# A nanobody against glycine cleavage system H protein

The target is the bacterial glycine cleavage system H protein.

Target sequence: MNIPQDLKYTQDHEWVRIEGDEATVGITDFAQGELGDIVYIEVETVGESLDKEAVFGTVEAVKTVSDLFLPLSGEIKVFNEELEDSPELVNDDPYDQGWIIKMKISDLSQIEALLTHEGYQAVIS

Starting nanobody, numbered sequentially along the chain: QLQLVESGGGLVQAGGSMRLSCAASRNIESFDMGWHRQAPGKQRELVAKITSRGTDYADSVKGRFTISRDNTKNTVYLQMNSLKVEDTAVYYCAAGLGGQIFIYWGQGTQVTVSS

In silico complex, binder last:
Amino acid sequence: MNIPQDLKYTQDHEWVRIEGDEATVGITDFAQGELGDIVYIEVETVGESLDKEAVFGTVEAVKTVSDLFLPLSGEIKVFNEELEDSPELVNDDPYDQGWIIKMKISDLSQIEALLTHEGYQAVIS
Amino acid sequence: QLQLVESGGGLVQAGGSMRLSCAASRNIESFDMGWHRQAPGKQRELVAKITSRGTDYADSVKGRFTISRDNTKNTVYLQMNSLKVEDTAVYYCAAGLGGQIFIYWGQGTQVTVSS
Repeated sequence: MNIPQDLKYTQDHEWVRIEGDEATVGITDFAQGELGDIVYIEVETVGESLDKEAVFGTVEAVKTVSDLFLPLSGEIKVFNEELEDSPELVNDDPYDQGWIIKMKISDLSQIEALLTHEGYQAVIS
Repeated sequence: QLQLVESGGGLVQAGGSMRLSCAASRNIESFDMGWHRQAPGKQRELVAKITSRGTDYADSVKGRFTISRDNTKNTVYLQMNSLKVEDTAVYYCAAGLGGQIFIYWGQGTQVTVSS
């Protein structure tokens, strides 16, 4: 199970790469493994500002559909267009090519409440 | 992958109480956990859900049923009070990662409420 040490995590199995007041968000290696083969990802919230923990999209796998929860309050700037033709990138490369959105963070104080890799490891152990 | 086994069902008189347990084969802290039920001839319905955000209940059981979990024992509970004949069903434990769709299911336990 891959849990990069330089990322932050949520209890809903999102990972967050933080660069100043911007963040890249995806789902973890654990989550993609439990969901199985991903066939579709829907994000219709680009351009919207949402509160932390709001649903911003969905992931459709062969056996289930799961919500994607926003890890930090902010504005969704970009959806990864590669996922329109190649949603399996979330399975194959969840922390790099499988990123889902990029966003602008509106409340930086929320970052300290995110899980470290050690905290997330404890959740999925 | 994740195995769920329900227990605690049986026969109970209306107005009585019963506690269902769901034993998981591994850590459940990372999952949303839920109880569903299916009465004969009816569709399976969500009864209660426990997530990192809290709990949620079907209107028909709100105030009477309580979902809880003990992550150290990998067990989910459904405490059912003030039982009604309408609560008679097979109760299923389920686990998911988010949304309204659950990935893993137990085989179910029968609850029968007699008048």

All structures and outcomes here are computed predictions, with no experimental confirmation.

## The CDR loops and their target partners

Gly99 to Arg, in the binder's CDR3, is predicted to impair binding severely. Gly99 only grazes target Asp67, and the mutant cannot be placed reliably on the target. Arginine might seem a natural partner for aspartate, but the loop may need glycine's small size or backbone freedom. The starting design remains the current lead.

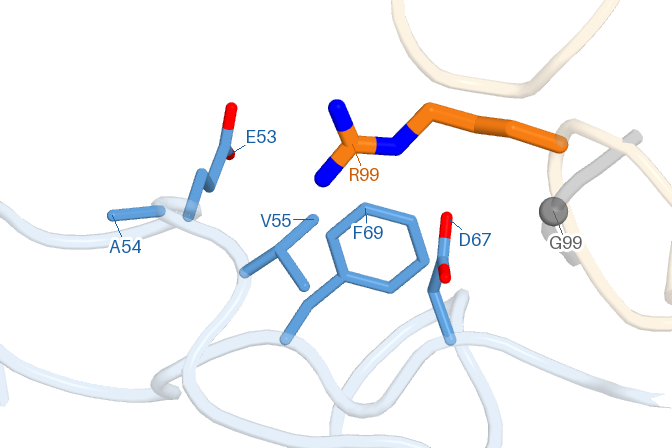
Gly99 to Arg laid onto the earlier design's pose, with the old residue gray, the new side chain orange, and target residues including Glu53, Asp67 and Phe69 blue. Only one of the repeated predictions is pictured each time, with dashes for its possible hydrogen bonds; the text counts only contacts that most of the models share.

With Ser30 to Leu and Gly98 to Val, the binder is expected to bind far less tightly. Ser30, in CDR1, hydrogen-bonds through its backbone to target His13 and rests against target Phe30, Val123 and Ile124. Gly98, in CDR3, skims the target strand around Ser66. No dependable complex emerges, and added bulk at either site could be responsible.

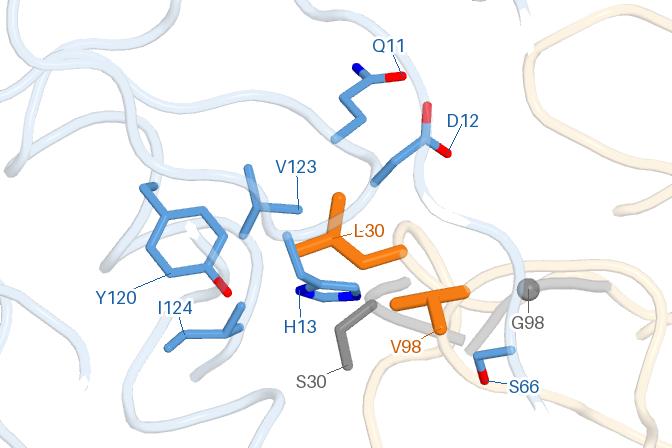
Ser30 to Leu and Gly98 to Val, with target His13, Ser66, Val123 and Ile124.

The variant with Arg26 to Asn and Ile103 to Ser is dropped, with much worse predicted binding. Arg26 in CDR1 forms a salt bridge with target Glu34, while Ile103 in CDR3 lies against target Leu35, Lys63 and Thr64. The new contacts are uncertain, but the pair gives up both a positive charge and a hydrophobic surface.

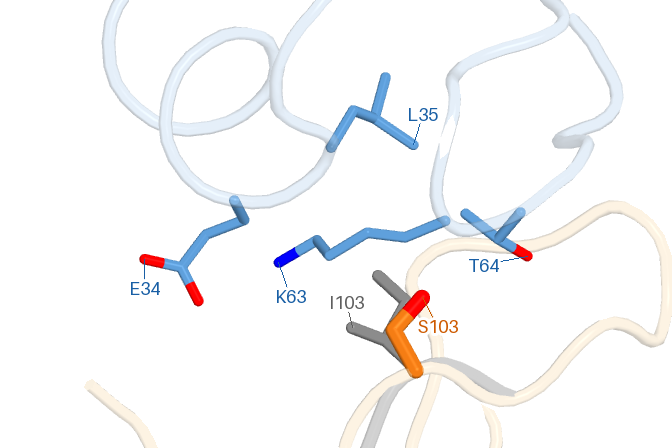
Ile103 to Ser, with target Glu34, Leu35, Lys63 and Thr64.

In the mutant combining Phe31 to Ile and Arg53 to Met, modelled binding is greatly diminished. Binder Phe31 touches target Phe30 and Glu34. Arg53, in CDR2, forms salt bridges with target Asp12 and Glu53 and leans on target Phe69. Methionine cannot form those bridges, although with two replacements and no settled pose, the cause stays open.

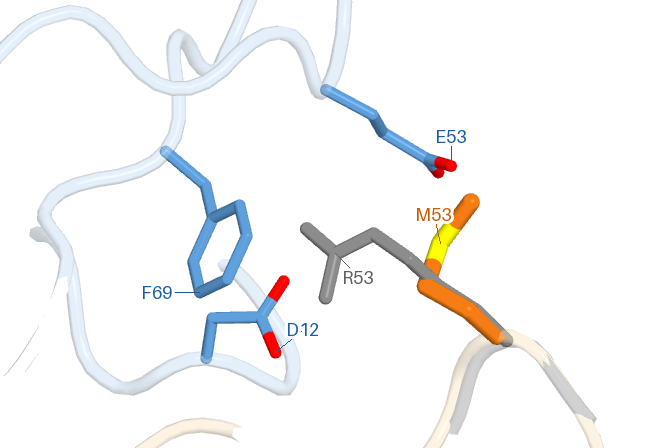
Arg53 to Met laid onto the earlier design's pose, with target Asp12, Glu53 and Phe69.

Tyr104 to Ala brings a large predicted impairment. This CDR3 tyrosine hydrogen-bonds to target Glu34, and without it the binder finds no convincing placement. As a lone replacement, it suggests that the tyrosine itself matters, through that bond or through the support its ring gives the loop.

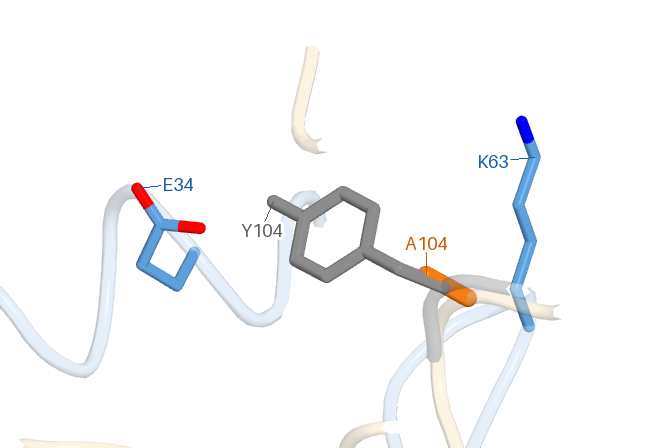
Tyr104 to Ala, with target Glu34 and Lys63.

With Ser30 to Gly and Arg53 to Tyr, the binder is expected to bind less tightly. The mutant's position on the target is unresolved. Glycine leaves no side chain to meet target Phe30, Val123 and Ile124, and tyrosine offers no charge to target Asp12 and Glu53, so either could contribute.

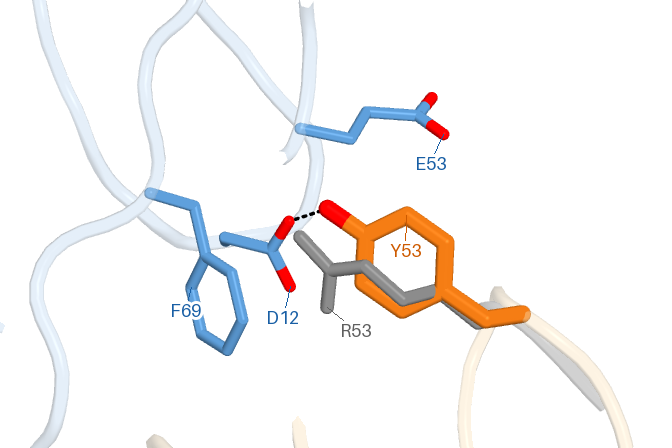
Arg53 to Tyr, with target Asp12, Glu53 and Phe69.

The variant with Glu29 to Arg and Ile103 to His is set aside, as it is predicted to bind worse. Glu29 in CDR1 only brushes target Val123, whereas binder Ile103 has several target neighbours, including hydrophobic Leu35. The more polar histidine may suit that surface poorly, but there is no trustworthy pose to check this against.

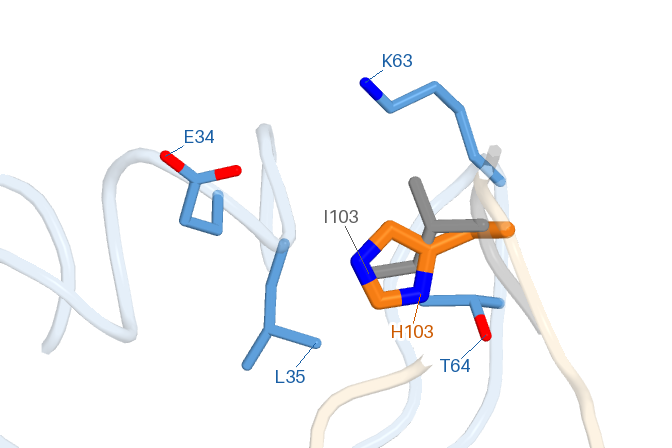
Ile103 to His, with target Glu34, Leu35, Lys63 and Thr64.

## Along the target's helices

In the Ser30 to Ala mutant, predicted binding is greatly enhanced, and it becomes the current lead. Ala30 keeps the backbone hydrogen bond to target His13 and the contacts with target Phe30, Val123 and Ile124. A methyl group probably suits these three nonpolar neighbours better than a hydroxyl that must shed water to sit there. Binder Asn27 also gains a hydrogen bond to the backbone of target Val123, binder Glu29 settles against that valine, and the backbone of binder Leu97 bonds to target Ser66.

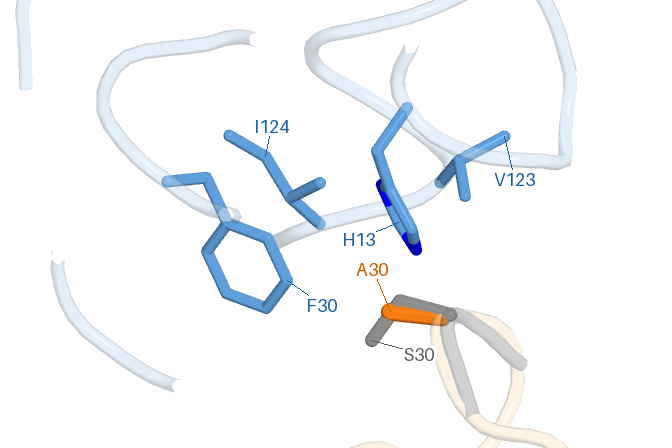
Ser30 to Ala, with target His13, Phe30, Val123 and Ile124.

Arg26 to Trp with Tyr104 to Lys gives a severe computed impairment. Both original binder residues hold target Glu34, one by a salt bridge and the other by a hydrogen bond. Lysine could in principle pair with that glutamate, but no clear binding arrangement appears, suggesting that a relocated charge cannot stand in for the original pair.

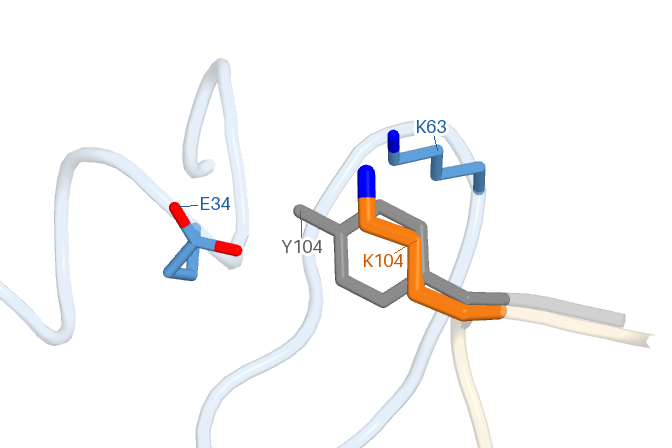
Tyr104 to Lys, with target Glu34 and Lys63.

With Glu29 to Arg and Ile103 to Phe, the binder is expected to bind more tightly, and both replacements join the current lead. Arg29 stays against target Val123. Phe103 retains target Lys63 and Thr64 and also reaches Glu34. Binder Ser52 gains a hydrogen bond to target Asp12 and binder Gln100 meets target Asp67, while binder Leu97 loses its bond to target Ser66. Since Arg29 also appears in the poorer His103 mutant, the broad nonpolar ring is a plausible contributor, but those designs differ at position 30 too, so it is not isolated.

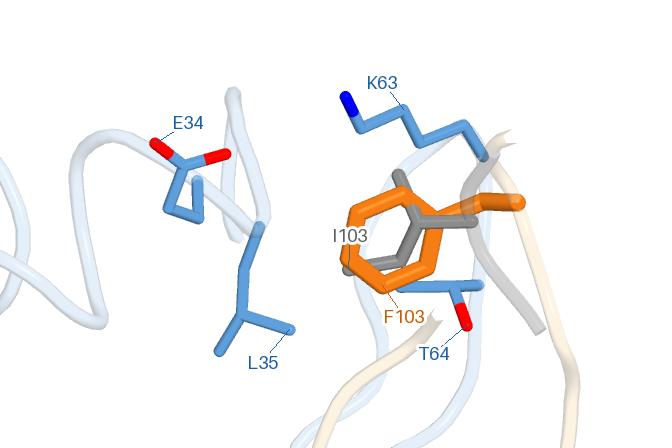
Ile103 to Phe, with target Glu34, Leu35, Lys63 and Thr64.

## Around target Asp12 and His13

The variant with Ser52 to His and Phe102 to Pro is a keeper: it is predicted to bind better and becomes the current lead. His52, in CDR2, preserves the hydrogen bond to target Asp12 and adds packing against target Gln11 and Asp12. Neither residue at binder position 102 touches the target consistently, so any effect of proline may come from shaping CDR3. Binder Arg53 recovers its salt bridge to target Glu53, and binder Leu97 contacts target His13 and bonds to target Ser66 again. The credit belongs to the pair.

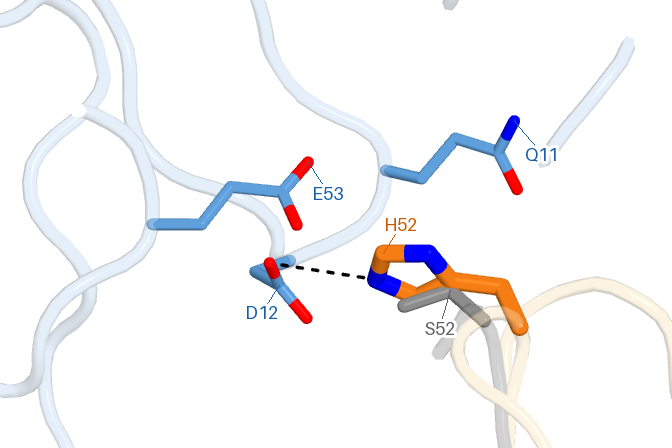
Ser52 to His, with target Gln11, Asp12 and Glu53.

In the Ala30 to Ile mutant, modelled binding is sharply diminished. Ile30 keeps target His13, Phe30 and Ile124 but loses Val123. Packing also disappears between binder Asn27, Phe31 and Leu97 and target Ser125, Phe30 and His13, respectively, although binder Arg29 gains a hydrogen bond to the Ser125 backbone. The branched side chain seems to push its neighbours off the target, which implies that size matters here as well as hydrophobicity.

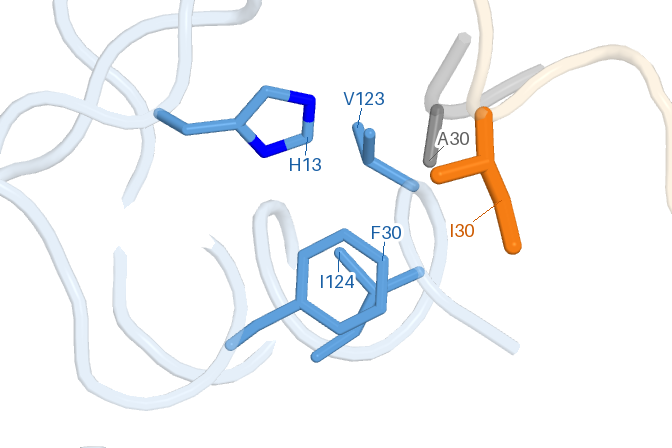
Ala30 to Ile, with target His13, Phe30, Val123 and Ile124.

## The target strand from Thr64 to Phe69

Arg53 to Leu with Gly98 to Trp brings a large predicted impairment. Leu53 forfeits both salt bridges and only grazes target Glu53. Trp98 bonds to the backbone of target Asp12 and spreads over target residues including His13, Leu35 and Phe69, but glycine's backbone-to-backbone hydrogen bond with target Asp67 is gone. Binder Leu97 and Ile101 also lose packing against target Glu34 and Val65, respectively. Broad new contact apparently cannot make up for the specific interactions lost.

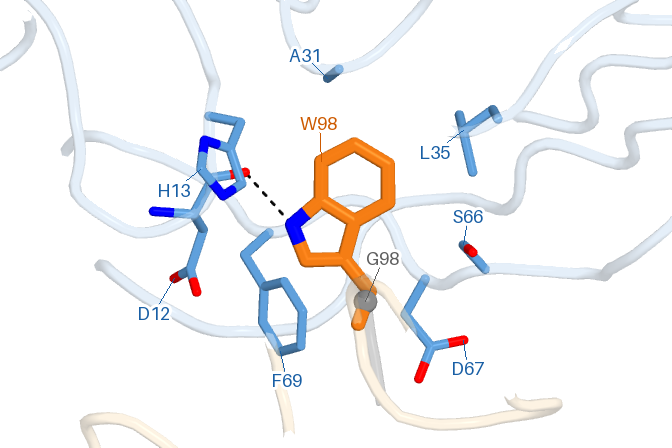
Gly98 to Trp, with target Asp12, His13, Leu35, Asp67 and Phe69.

With Gly98 to Thr and Gln100 to Lys, the binder is expected to bind less tightly. Thr98 keeps the backbone pairing with target Asp67, adds hydrogen bonds to target Ser66 and Asp67, and touches target Asp12 and Phe69. However, binder Leu97 loses its Ser66 bond. Gln100 lies against target Val65 and Asp67 and hydrogen-bonds to the latter, whereas Lys100 hardly reaches Val65. These losses may outweigh threonine's additions.

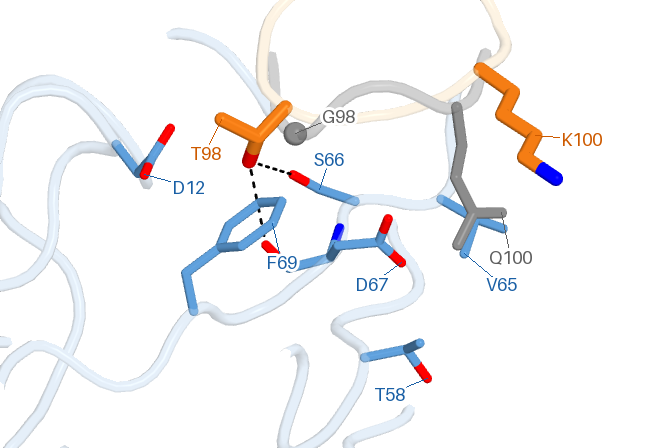
Gly98 to Thr and Gln100 to Lys, with target Val65, Ser66, Asp67 and Phe69.

The variant with Leu97 to Gly and Gly98 to Asp is dropped, with far worse predicted binding. Leu97 nestles among target His13, Ala31, Glu34 and Leu35, while Gly97 makes no lasting contact. Asp98 loses the backbone bond to target Asp67 and brings a negative charge toward an acidic surface. Either could be costly, despite new contacts such as a backbone bond between binder Ala30 and target Val123.

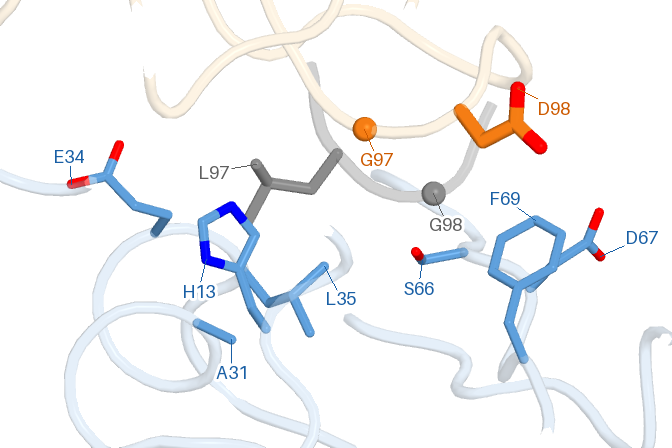
Leu97 to Gly and Gly98 to Asp, with target His13, Ala31, Leu35 and Asp67.

In the mutant combining His52 to Ser and Phe103 to Ser, computed binding is diminished. Ser52 only skims target Gln11 and Asp12. Ser103 gains a hydrogen bond to target Thr64 but no longer reaches target Glu34, and other CDR3 contacts shuffle along the strand. The small side chains probably cover these surfaces less well than the rings do.

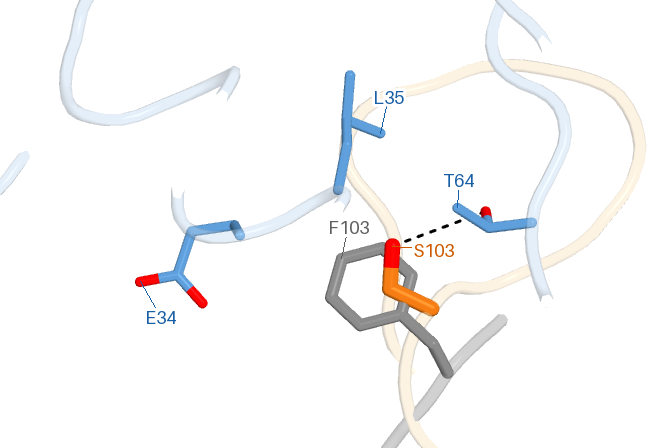
Phe103 to Ser, with target Glu34, Leu35 and Thr64.

Arg26 to Phe with Leu97 to Thr is predicted to impair binding heavily. Phe26 gives up the salt bridge to target Glu34 and finds no stable partner. Thr97 retains target His13 and the backbone bond to Ser66 but loses target Ala31, Glu34 and Leu35. Both replacements withdraw contact from the same target helix, which likely explains the loss.

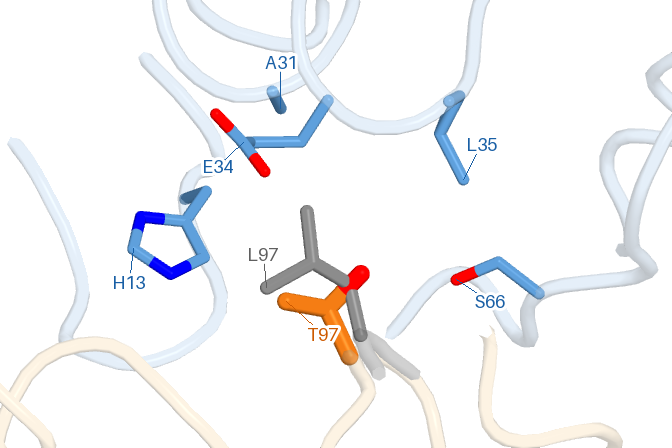
Leu97 to Thr, with target His13, Ala31, Glu34, Leu35 and Ser66.

## The whole interface

The best design carries Glu29 to Arg, Ser30 to Ala, Ser52 to His, Phe102 to Pro and Ile103 to Phe. It is predicted to bind far better than the start, with a confidently modelled interface.

Its sequence: QLQLVESGGGLVQAGGSMRLSCAASRNIRAFDMGWHRQAPGKQRELVAKITHRGTDYADSVKGRFTISRDNTKNTVYLQMNSLKVEDTAVYYCAAGLGGQIPFYWGQGTQVTVSS

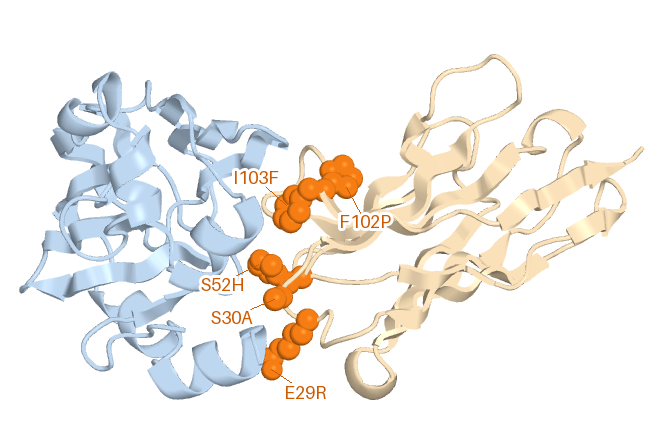
The final complex, with the target pale blue, the binder pale orange, and side chains that differ from the start as orange spheres.

The predictions favor a small nonpolar side chain at binder position 30, where alanine fits against target Phe30, Val123 and Ile124. They also favor partners for the target's acidic residues: binder Arg26 and Tyr104 for Glu34, binder His52 for Asp12, binder Arg53 for Asp12 and Glu53, and binder Gln100 for Asp67. The binder's hydrophobic Phe31, Leu97 and Phe103 cover the helix around target Glu34, while glycines at 98 and 99 appear to let CDR3 lie along the target strand.

The evidence is most direct at binder positions 30, 99 and 104, each replaced alone, and the other preferences rest on paired replacements. On that basis, the predictions argue against adding bulk at 30, 98 or 99, removing the charge at 26 or 53, and shrinking the side chains at 97, 103 or 104.